User: The target is UPF0102 protein HCT46_00805 from Entomospira: MKVFTINISKKRGQQGEDFAATFLSKMGIKIIERNFKSVYGEVDIIGEVNHECLAFIEVKSWSTYQFSDLEYSISTRKRKRIIQTSHIYLLEHPEFELYQIRYDILFLTWRSKQLNYITNAFEGDGTPR

The starting nanobody, numbered sequentially rather than by an antibody scheme, is: QLQLVESGGGLVQAGGSLRLSCTASGSTGDMGWFRQGPGKEREFVASIRRIGREPYYADSVKGRFTISRDNAKNTLYLQMNSLKSEDTAVYYCAAKLLLSPNPNSRHWGKGTRVTVSS

The predicted pose of the binder on its target:
């Protein structure tokens, strides 16, 4: 698990997911798909990392300022839906069948004007890291 | 423990051909090839399922490389034709365990070096 924190200058009205996608691209993550939906749920951003890893990224907007609590705020049910949706995506996209899979969370904290990106935020069985 | 042993690497002139092999110590699920060039990150080359579906190739090797497997011999192959200097890399065999529910159950070989000279 790695945590990346930056200050943001996003103005009111800007869509947070678009800002998150721009940040991820600047980190060298290739955006493969956004807002992928399955019968189980949806994943906000799917990114390719280092030509061998596929990251399923949840984007959350929060007004809270206590970062250390944010990585556990995603419910067990939400984590399971993300994992199930990722399995559907992989079945539909055989080009990624040998890729390593990870689940990331990106928090946009508007009150403190911070972006916190947490890689490997939870395991494929839903266990938080 | 699943072991993967690559062979068939070597020095070859641009435009030439080389055939890589990877032998697994037991039955595997999906298999594939990755490569790491000098000063570069490891990247996907090609993959093939144990049964049925067409192989997948990275755009950079489509039409030049052919992946295949012989399940009776637990062996994966990569036929590399029309080789370019950009194909110079250590080539790694990768496989998933046949019966593992873990999506990150990928195993790696030690790699075989391919050098393409002009």
């Amino acid at each position: 698990m790695k945590v990346f924190t930056i200050n943001i200058s996003k103005k009111r009205g800007q869509q947070g997911e678009d800002f998150a996608a721009t940040f991820l691209s600047k980190m060298g993550i290739k955006i493969i798909e956004r807002n992928f939906k399955s019968v189980y749920g949806e994943v906000d951003i799917i990114g390719e990392v280092n030509h061998e890893c596929l990251a399923f990224i949840e984007v959350k907007s929060w007004s809270t300022y206590q970062f250390s609590d944010l990585e556990y705020s995603i419910s067990t049910r939400k984590r399971k839906r993300i994992i199930q949706t990722s399995h559907i995506y992989l079945l539909e996209h055989p080009e990624f069948e040998l890729y390593q899979i990870r689940y990331d969370i990106l928090f946009l904290t508007w009150r403190s004007k911070q972006l916190n990106y947490i890689t490997n935020a939870f395991e494929g069985d839903g266990t938080p890291r | 423990q699943l072991q993967l042993v690559e062979s068939g690497g070597g020095l070859v002139q641009a435009g030439g051909s080389l055939r890589l092999s990877c032998t697994a110590s037991g039955s595997t699920g999906d298999m594939g090839w990755f490569r790491q060039g000098p000063g570069k990150e490891r990247e996907f080359v090609a993959s093939i399922r144990r049964i049925g579906r067409e192989p997948y190739y990275a755009d950079s090797v489509k039409g030049r490389f052919t992946i295949s497997r012989d399940n009776a011999k637990n062996t994966l192959y990569l036929q590399m034709n029309s080789l370019k200097s950009e194909d110079t890399a250590v080539y790694y065999c990768a496989a998933k365990l046949l019966l593992s529910p873990n999506p990150n159950s990928r195993h790696w070989g030690k790699g075989t070096r391919v050098t393409v000279s002009s």

All structures and binding effects here are predictions, not measurements. What does Lys96Tyr + Asn104Trp do to the binder?

Expert: The pair is predicted to be damaging. Neither this variant nor the starting design can be placed reliably on the target, so contacts offer no explanation. The starting design remains the reference, the best design so far.

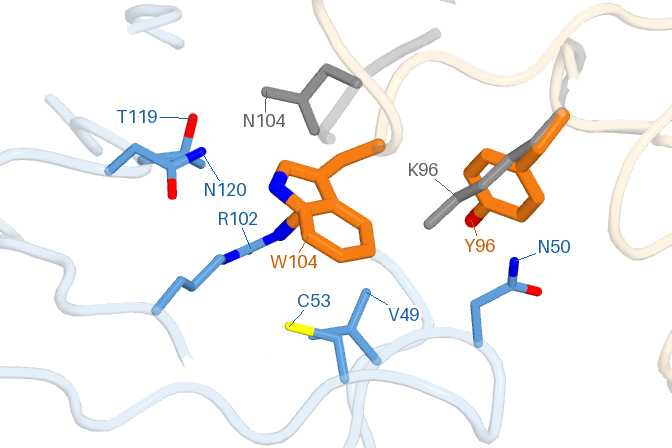
Lys96Tyr + Asn104Trp, with the old binder overlaid on the new pose, shows old side chains in gray, new ones in orange and target Val49, Asn50, Cys53 and Arg102 in blue. Here and below, any dashes link polar atoms that lie close in one sampled model; the description keeps to bonds found in a majority of the models.

User: What about Asp30Val?

Expert: Asp30Val is predicted to be advantageous and becomes the reference. The binder now adopts a credible pose, with its Val30 against target Leu98. A small hydrophobic side chain probably suits that leucine better than a carboxylate, which is costly to remove from water.

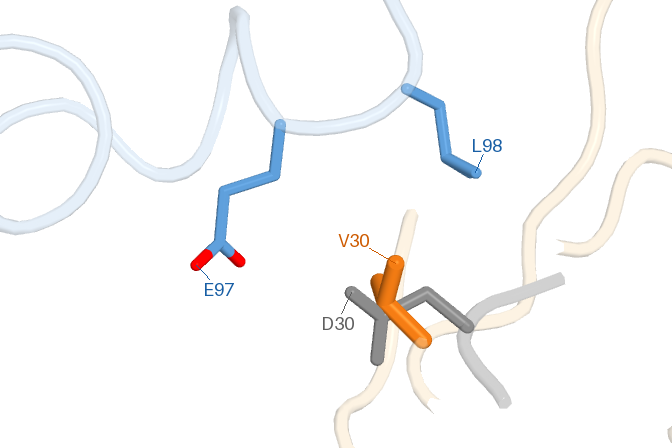
Asp30Val is shown beside target Glu97 and Leu98.

User: How does Leu97Pro + Pro103Ile fare?

Expert: This variant is predicted to be advantageous, and both edits carry forward. Binder Pro103 only grazes target His87, whereas isoleucine nestles against His87 and Leu90 on a target helix and Ile101 on a strand. Binder residue 97 has no consistent contact either way, and binder Lys96 leaves target Leu98. Fuller hydrophobic packing is a plausible cause, though neither edit is tested alone.

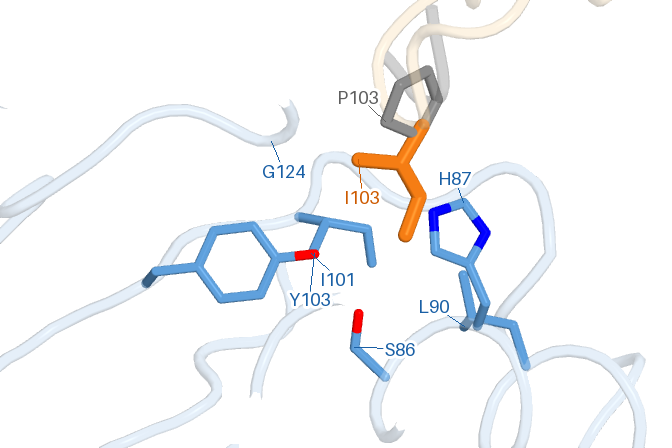
Pro103Ile is shown with target His87, Leu90 and Ile101.

User: And Pro101Arg?

Expert: It is predicted to be tolerated, with little change, so the reference stays. Neither proline nor arginine engages the target steadily here, and the added charge finds no partner.

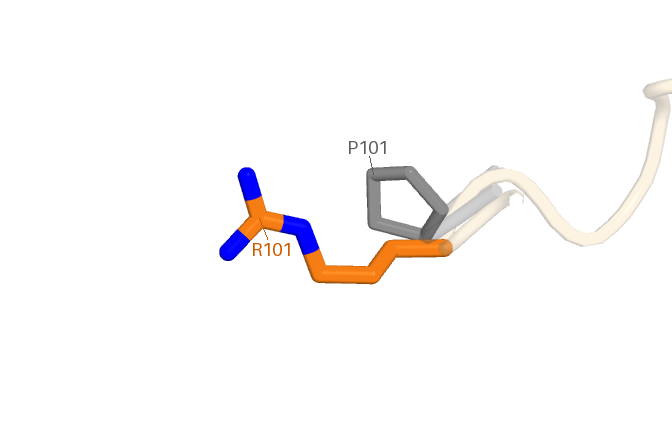
Pro101Arg appears with no target residue near enough to draw.

User: What happens with Val30Asn + Arg53Gly + Ile103Pro?

Expert: The combination is predicted to be severely damaging and is dropped. Binder Asn30 hydrogen-bonds to target Glu97 but gives up valine's contact with Leu98. Binder Pro103 keeps target Ile101 while losing His87 and Leu90, and binder position 53 stays unengaged.

Elsewhere, the binder's Phe44 and Lys96 gain contacts while its Phe34 and Arg49 lose some. Poorer hydrophobic packing at 30 and 103 may outweigh the gains, but no single edit can be blamed.

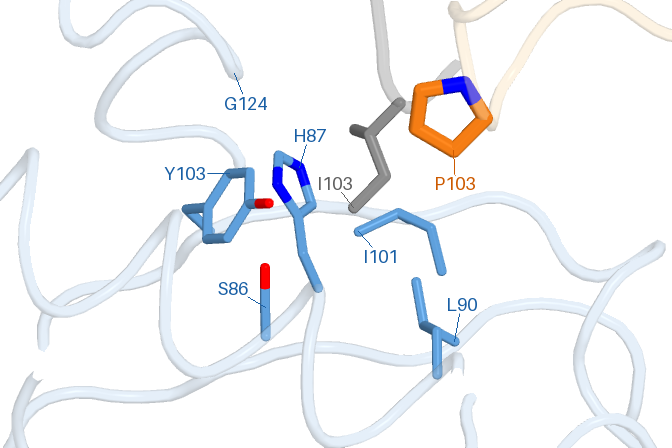
Ile103Pro is shown among target His87, Leu90 and Ile101.

User: What does Arg53Leu do?

Expert: This edit is predicted to be tolerated, leaving the reference unchanged. Neither side chain holds a target contact. Binder Ile103 picks up target Ser86, without evident benefit.

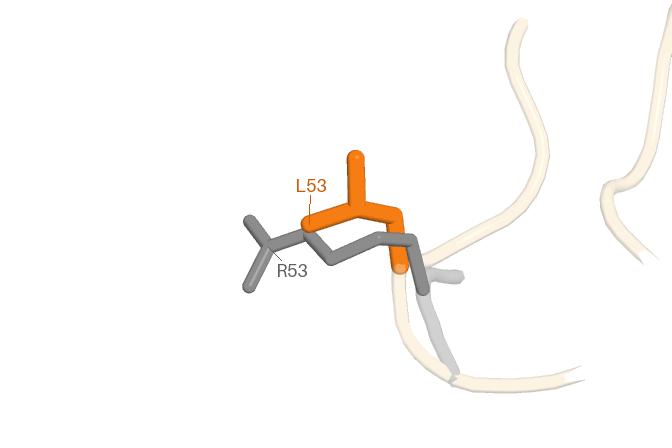
Arg53Leu is pictured with no target residue in drawing range.

User: And Arg53Leu + Pro55Thr + Leu99Gly?

Expert: Together they are predicted to be advantageous, and all three enter the reference. None of these positions contacts the target consistently, before or after, so the effect seems indirect. Binder Phe44 gains a backbone-to-backbone hydrogen bond with target His51. Binder Arg49 trades a hydrogen bond to the backbone of target Leu91 for packing against Pro94, and binder Phe34 leaves target Tyr99.

Removing a proline and adding a glycine might let the binder settle differently. Arg53Leu alone makes little difference, but the individual contributions to this combination are unresolved.

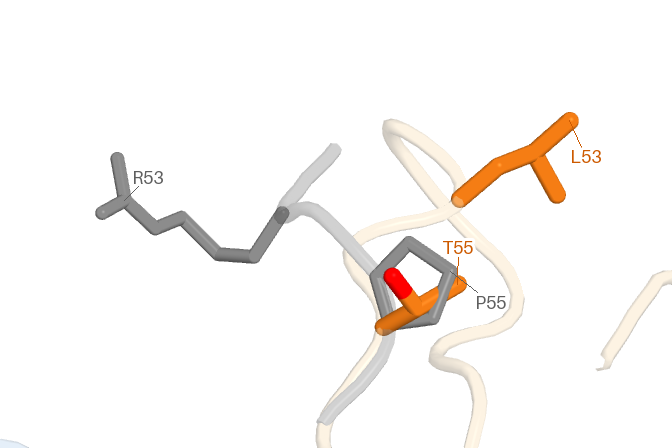
Arg53Leu and Pro55Thr are shown with the old binder overlaid on the new pose and no target residue close enough to draw.

User: How about Val30Asn + Pro101Leu + Ile103Pro?

Expert: This set is predicted to be strongly damaging, and the reference holds. Binder Asn30 again exchanges contact with target Leu98 for a hydrogen bond to Glu97. Binder Pro101 now rests against target Thr127 in the reference, a contact leucine loses, and binder Pro103 retains only target His87.

The salt bridge to target Glu97 passes from binder Arg49 to Lys96, among other shifts. Thinner packing at 30 and 103 is again a likely cause, though the edits cannot be separated.

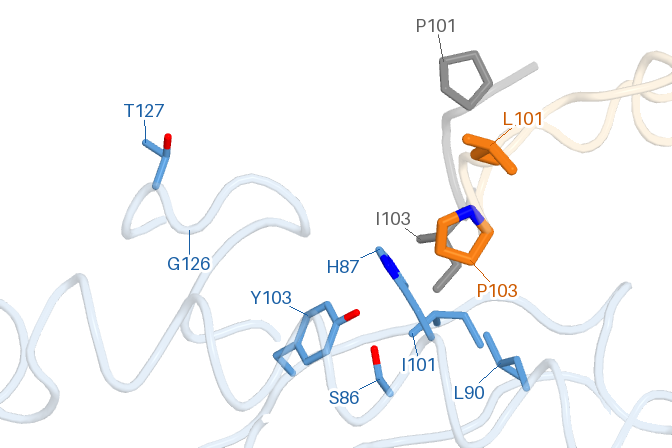
Ile103Pro and Pro101Leu appear with target His87, Leu90, Ile101 and Thr127.

User: What comes of Val30Phe + Tyr56Val + Arg106Lys?

Expert: The variant is predicted to be severely damaging and is set aside. It has no trustworthy pose, so only the old contacts can be described. Binder Val30 lies against target Glu97 and Leu98, and binder Tyr56 against target Pro94 and Glu95. Binder Arg106 forms a salt bridge with target Glu52 and a hydrogen bond to the Leu98 backbone. With three interface residues changed together, the culprit is unclear.

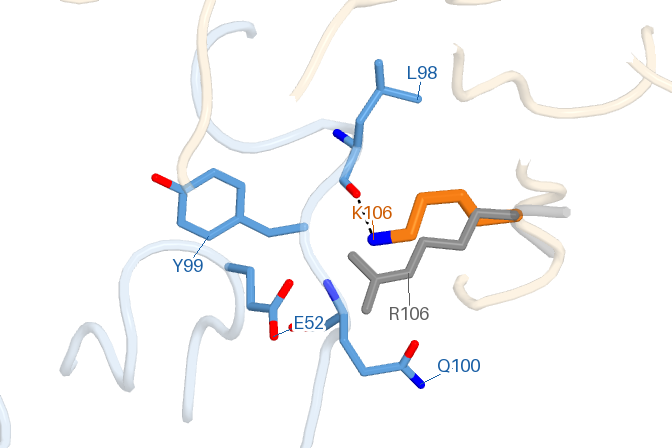
Arg106Lys is shown near target Glu52, Leu98, Tyr99 and Gln100.

User: What about Val30Lys?

Expert: Val30Lys is predicted to be highly damaging and is not kept. Like valine, lysine touches target Glu97 and Leu98, and it even adds a salt bridge to Glu97. However, despite some new packing elsewhere, binder Phe44 loses its backbone bond to target His51, and binder Arg49 and Ala94 lose their packing against target Pro94 and Leu98, respectively. The long, charged side chain may unsettle the wider fit by more than a salt bridge repays.

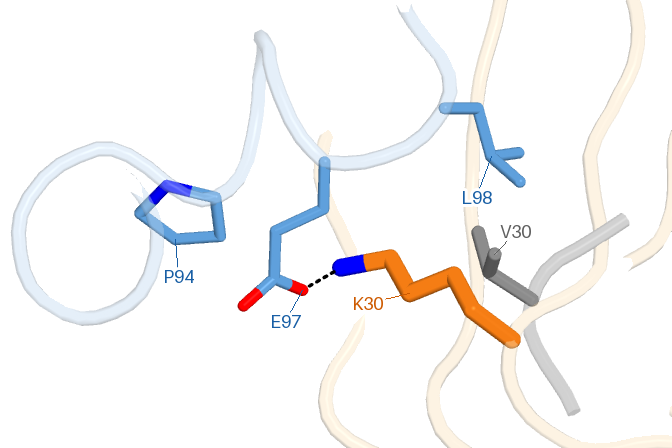
Val30Lys is drawn with target Pro94, Glu97 and Leu98.

User: How does Pro101Gln compare?

Expert: It is predicted to be tolerated, and the reference stays. Proline's packing against target Thr127 gives way to glancing contacts with His87 and Gly126, suggesting that this packing contributes little.

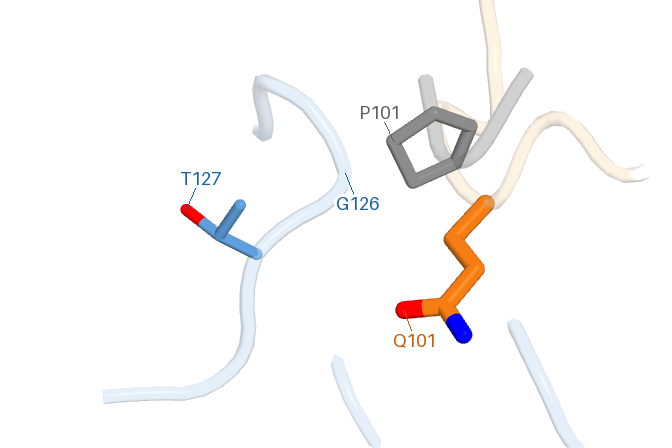
Pro101Gln is shown beside target Gly126 and Thr127.

User: And Ile103Leu?

Expert: Leucine is predicted to be tolerated, with no clear gain, so isoleucine remains. Both reach target His87, Leu90 and Ile101. The patch apparently accepts either branching pattern in an aliphatic side chain of this size.

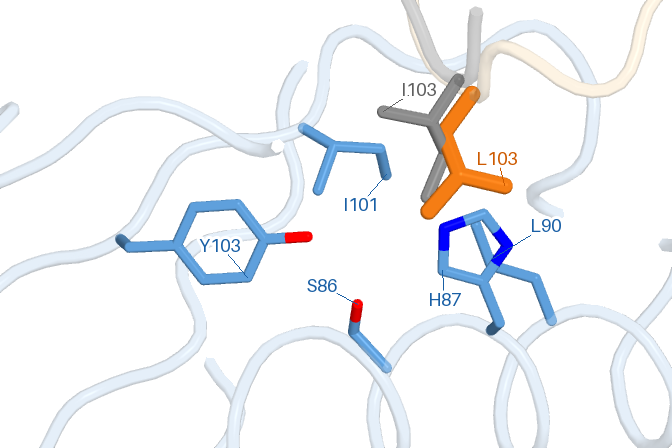
Ile103Leu is pictured with target His87, Leu90 and Ile101.

User: What does Lys96Ala + Ile103Phe do?

Expert: These edits are predicted to be strongly damaging and are discarded. Binder Ala96 lacks lysine's hydrogen bond to the backbone of target Glu97 and only brushes Leu98. Binder Phe103 keeps target His87 and Leu90 but misses Ile101. Binder Ala94 also leaves target Leu98, while binder Arg42 gains packing against target Glu52. The missing bond, the bulky ring or both could be responsible.

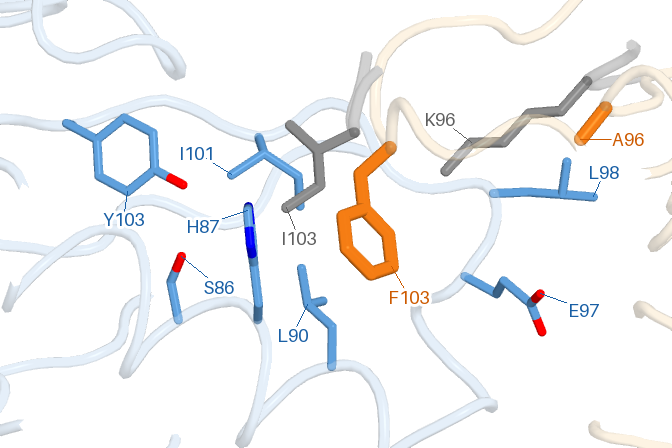
Lys96Ala + Ile103Phe is shown with target His87, Leu90, Glu97, Leu98 and Ile101.

User: What about Asn104Trp alone?

Expert: On its own it is predicted to be damaging, so asparagine stays. Binder Asn104 fits against target Gln100 and Ile101, hydrogen-bonding to the former and to the backbone of the latter. Tryptophan loses all of this and merely skims target Gly124. This strand seems to suit a compact amide, which can both donate and accept hydrogen bonds.

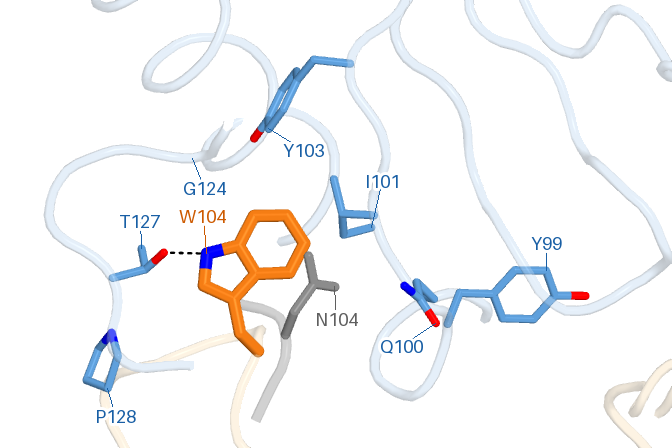
Asn104Trp appears near target Gln100, Ile101 and Gly124.

User: And Met31Trp?

Expert: That edit is predicted to be tolerated and does not replace the reference. Either side chain makes only faint contact with target Leu98, so the larger ring adds little. Binder Ala94 loses its contact with that leucine at no apparent cost.

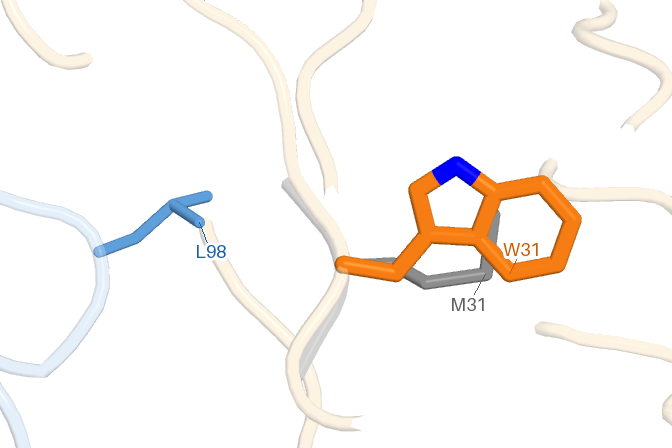
Met31Trp is shown next to target Leu98.

User: Which design is best overall?

Expert: It carries Asp30Val + Arg53Leu + Pro55Thr + Leu97Pro + Leu99Gly + Pro103Ile. Relative to the start, the set is predicted to be highly advantageous, although confidence in the modelled interface is only moderate.

Its sequence is: QLQLVESGGGLVQAGGSLRLSCTASGSTGVMGWFRQGPGKEREFVASIRRIGLETYYADSVKGRFTISRDNAKNTLYLQMNSLKSEDTAVYYCAAKPLGSPNINSRHWGKGTRVTVSS

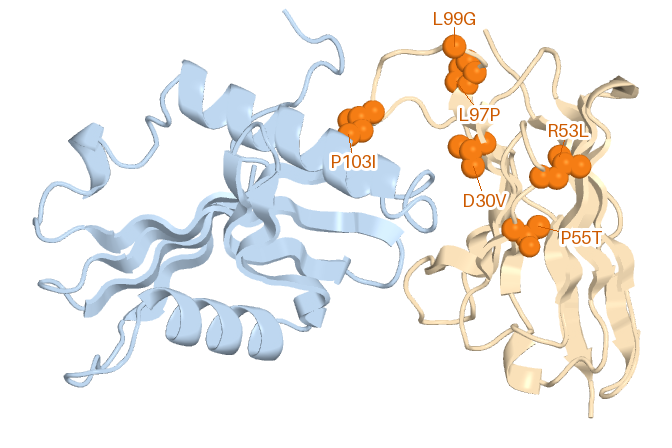
The whole final complex shows the target in pale blue, the binder in pale orange and side chains that differ from the start as orange spheres.

User: What does this target want from a binder?

Expert: The predictions favor well-sized hydrophobic side chains at two spots: valine at binder position 30 against target Leu98, and isoleucine or leucine at binder position 103 against target His87, Leu90 and Ile101. They also favor a compact hydrogen-bonding residue, binder Asn104, facing target Gln100 and Ile101.

Other modelled contacts surround these, though none is tested by an isolated edit. Binder Arg42 and Arg106 pair with target Glu52, and binder Arg49 and Lys96 engage target Glu97. The binder's aromatic Phe34, Phe44 and Tyr56 cover the target loop from Pro94 to Tyr99, with the Phe44 backbone also bonding to target His51. Binder positions 31, 53 and 101 look permissive.

The predictions argue against aspartate or lysine at binder position 30 and tryptophan at 104. Asparagine or phenylalanine at 30 and proline or phenylalanine at 103 are also suspect, but only on evidence from combined edits. An added salt bridge or hydrogen bond is not expected to help if the surrounding fit suffers.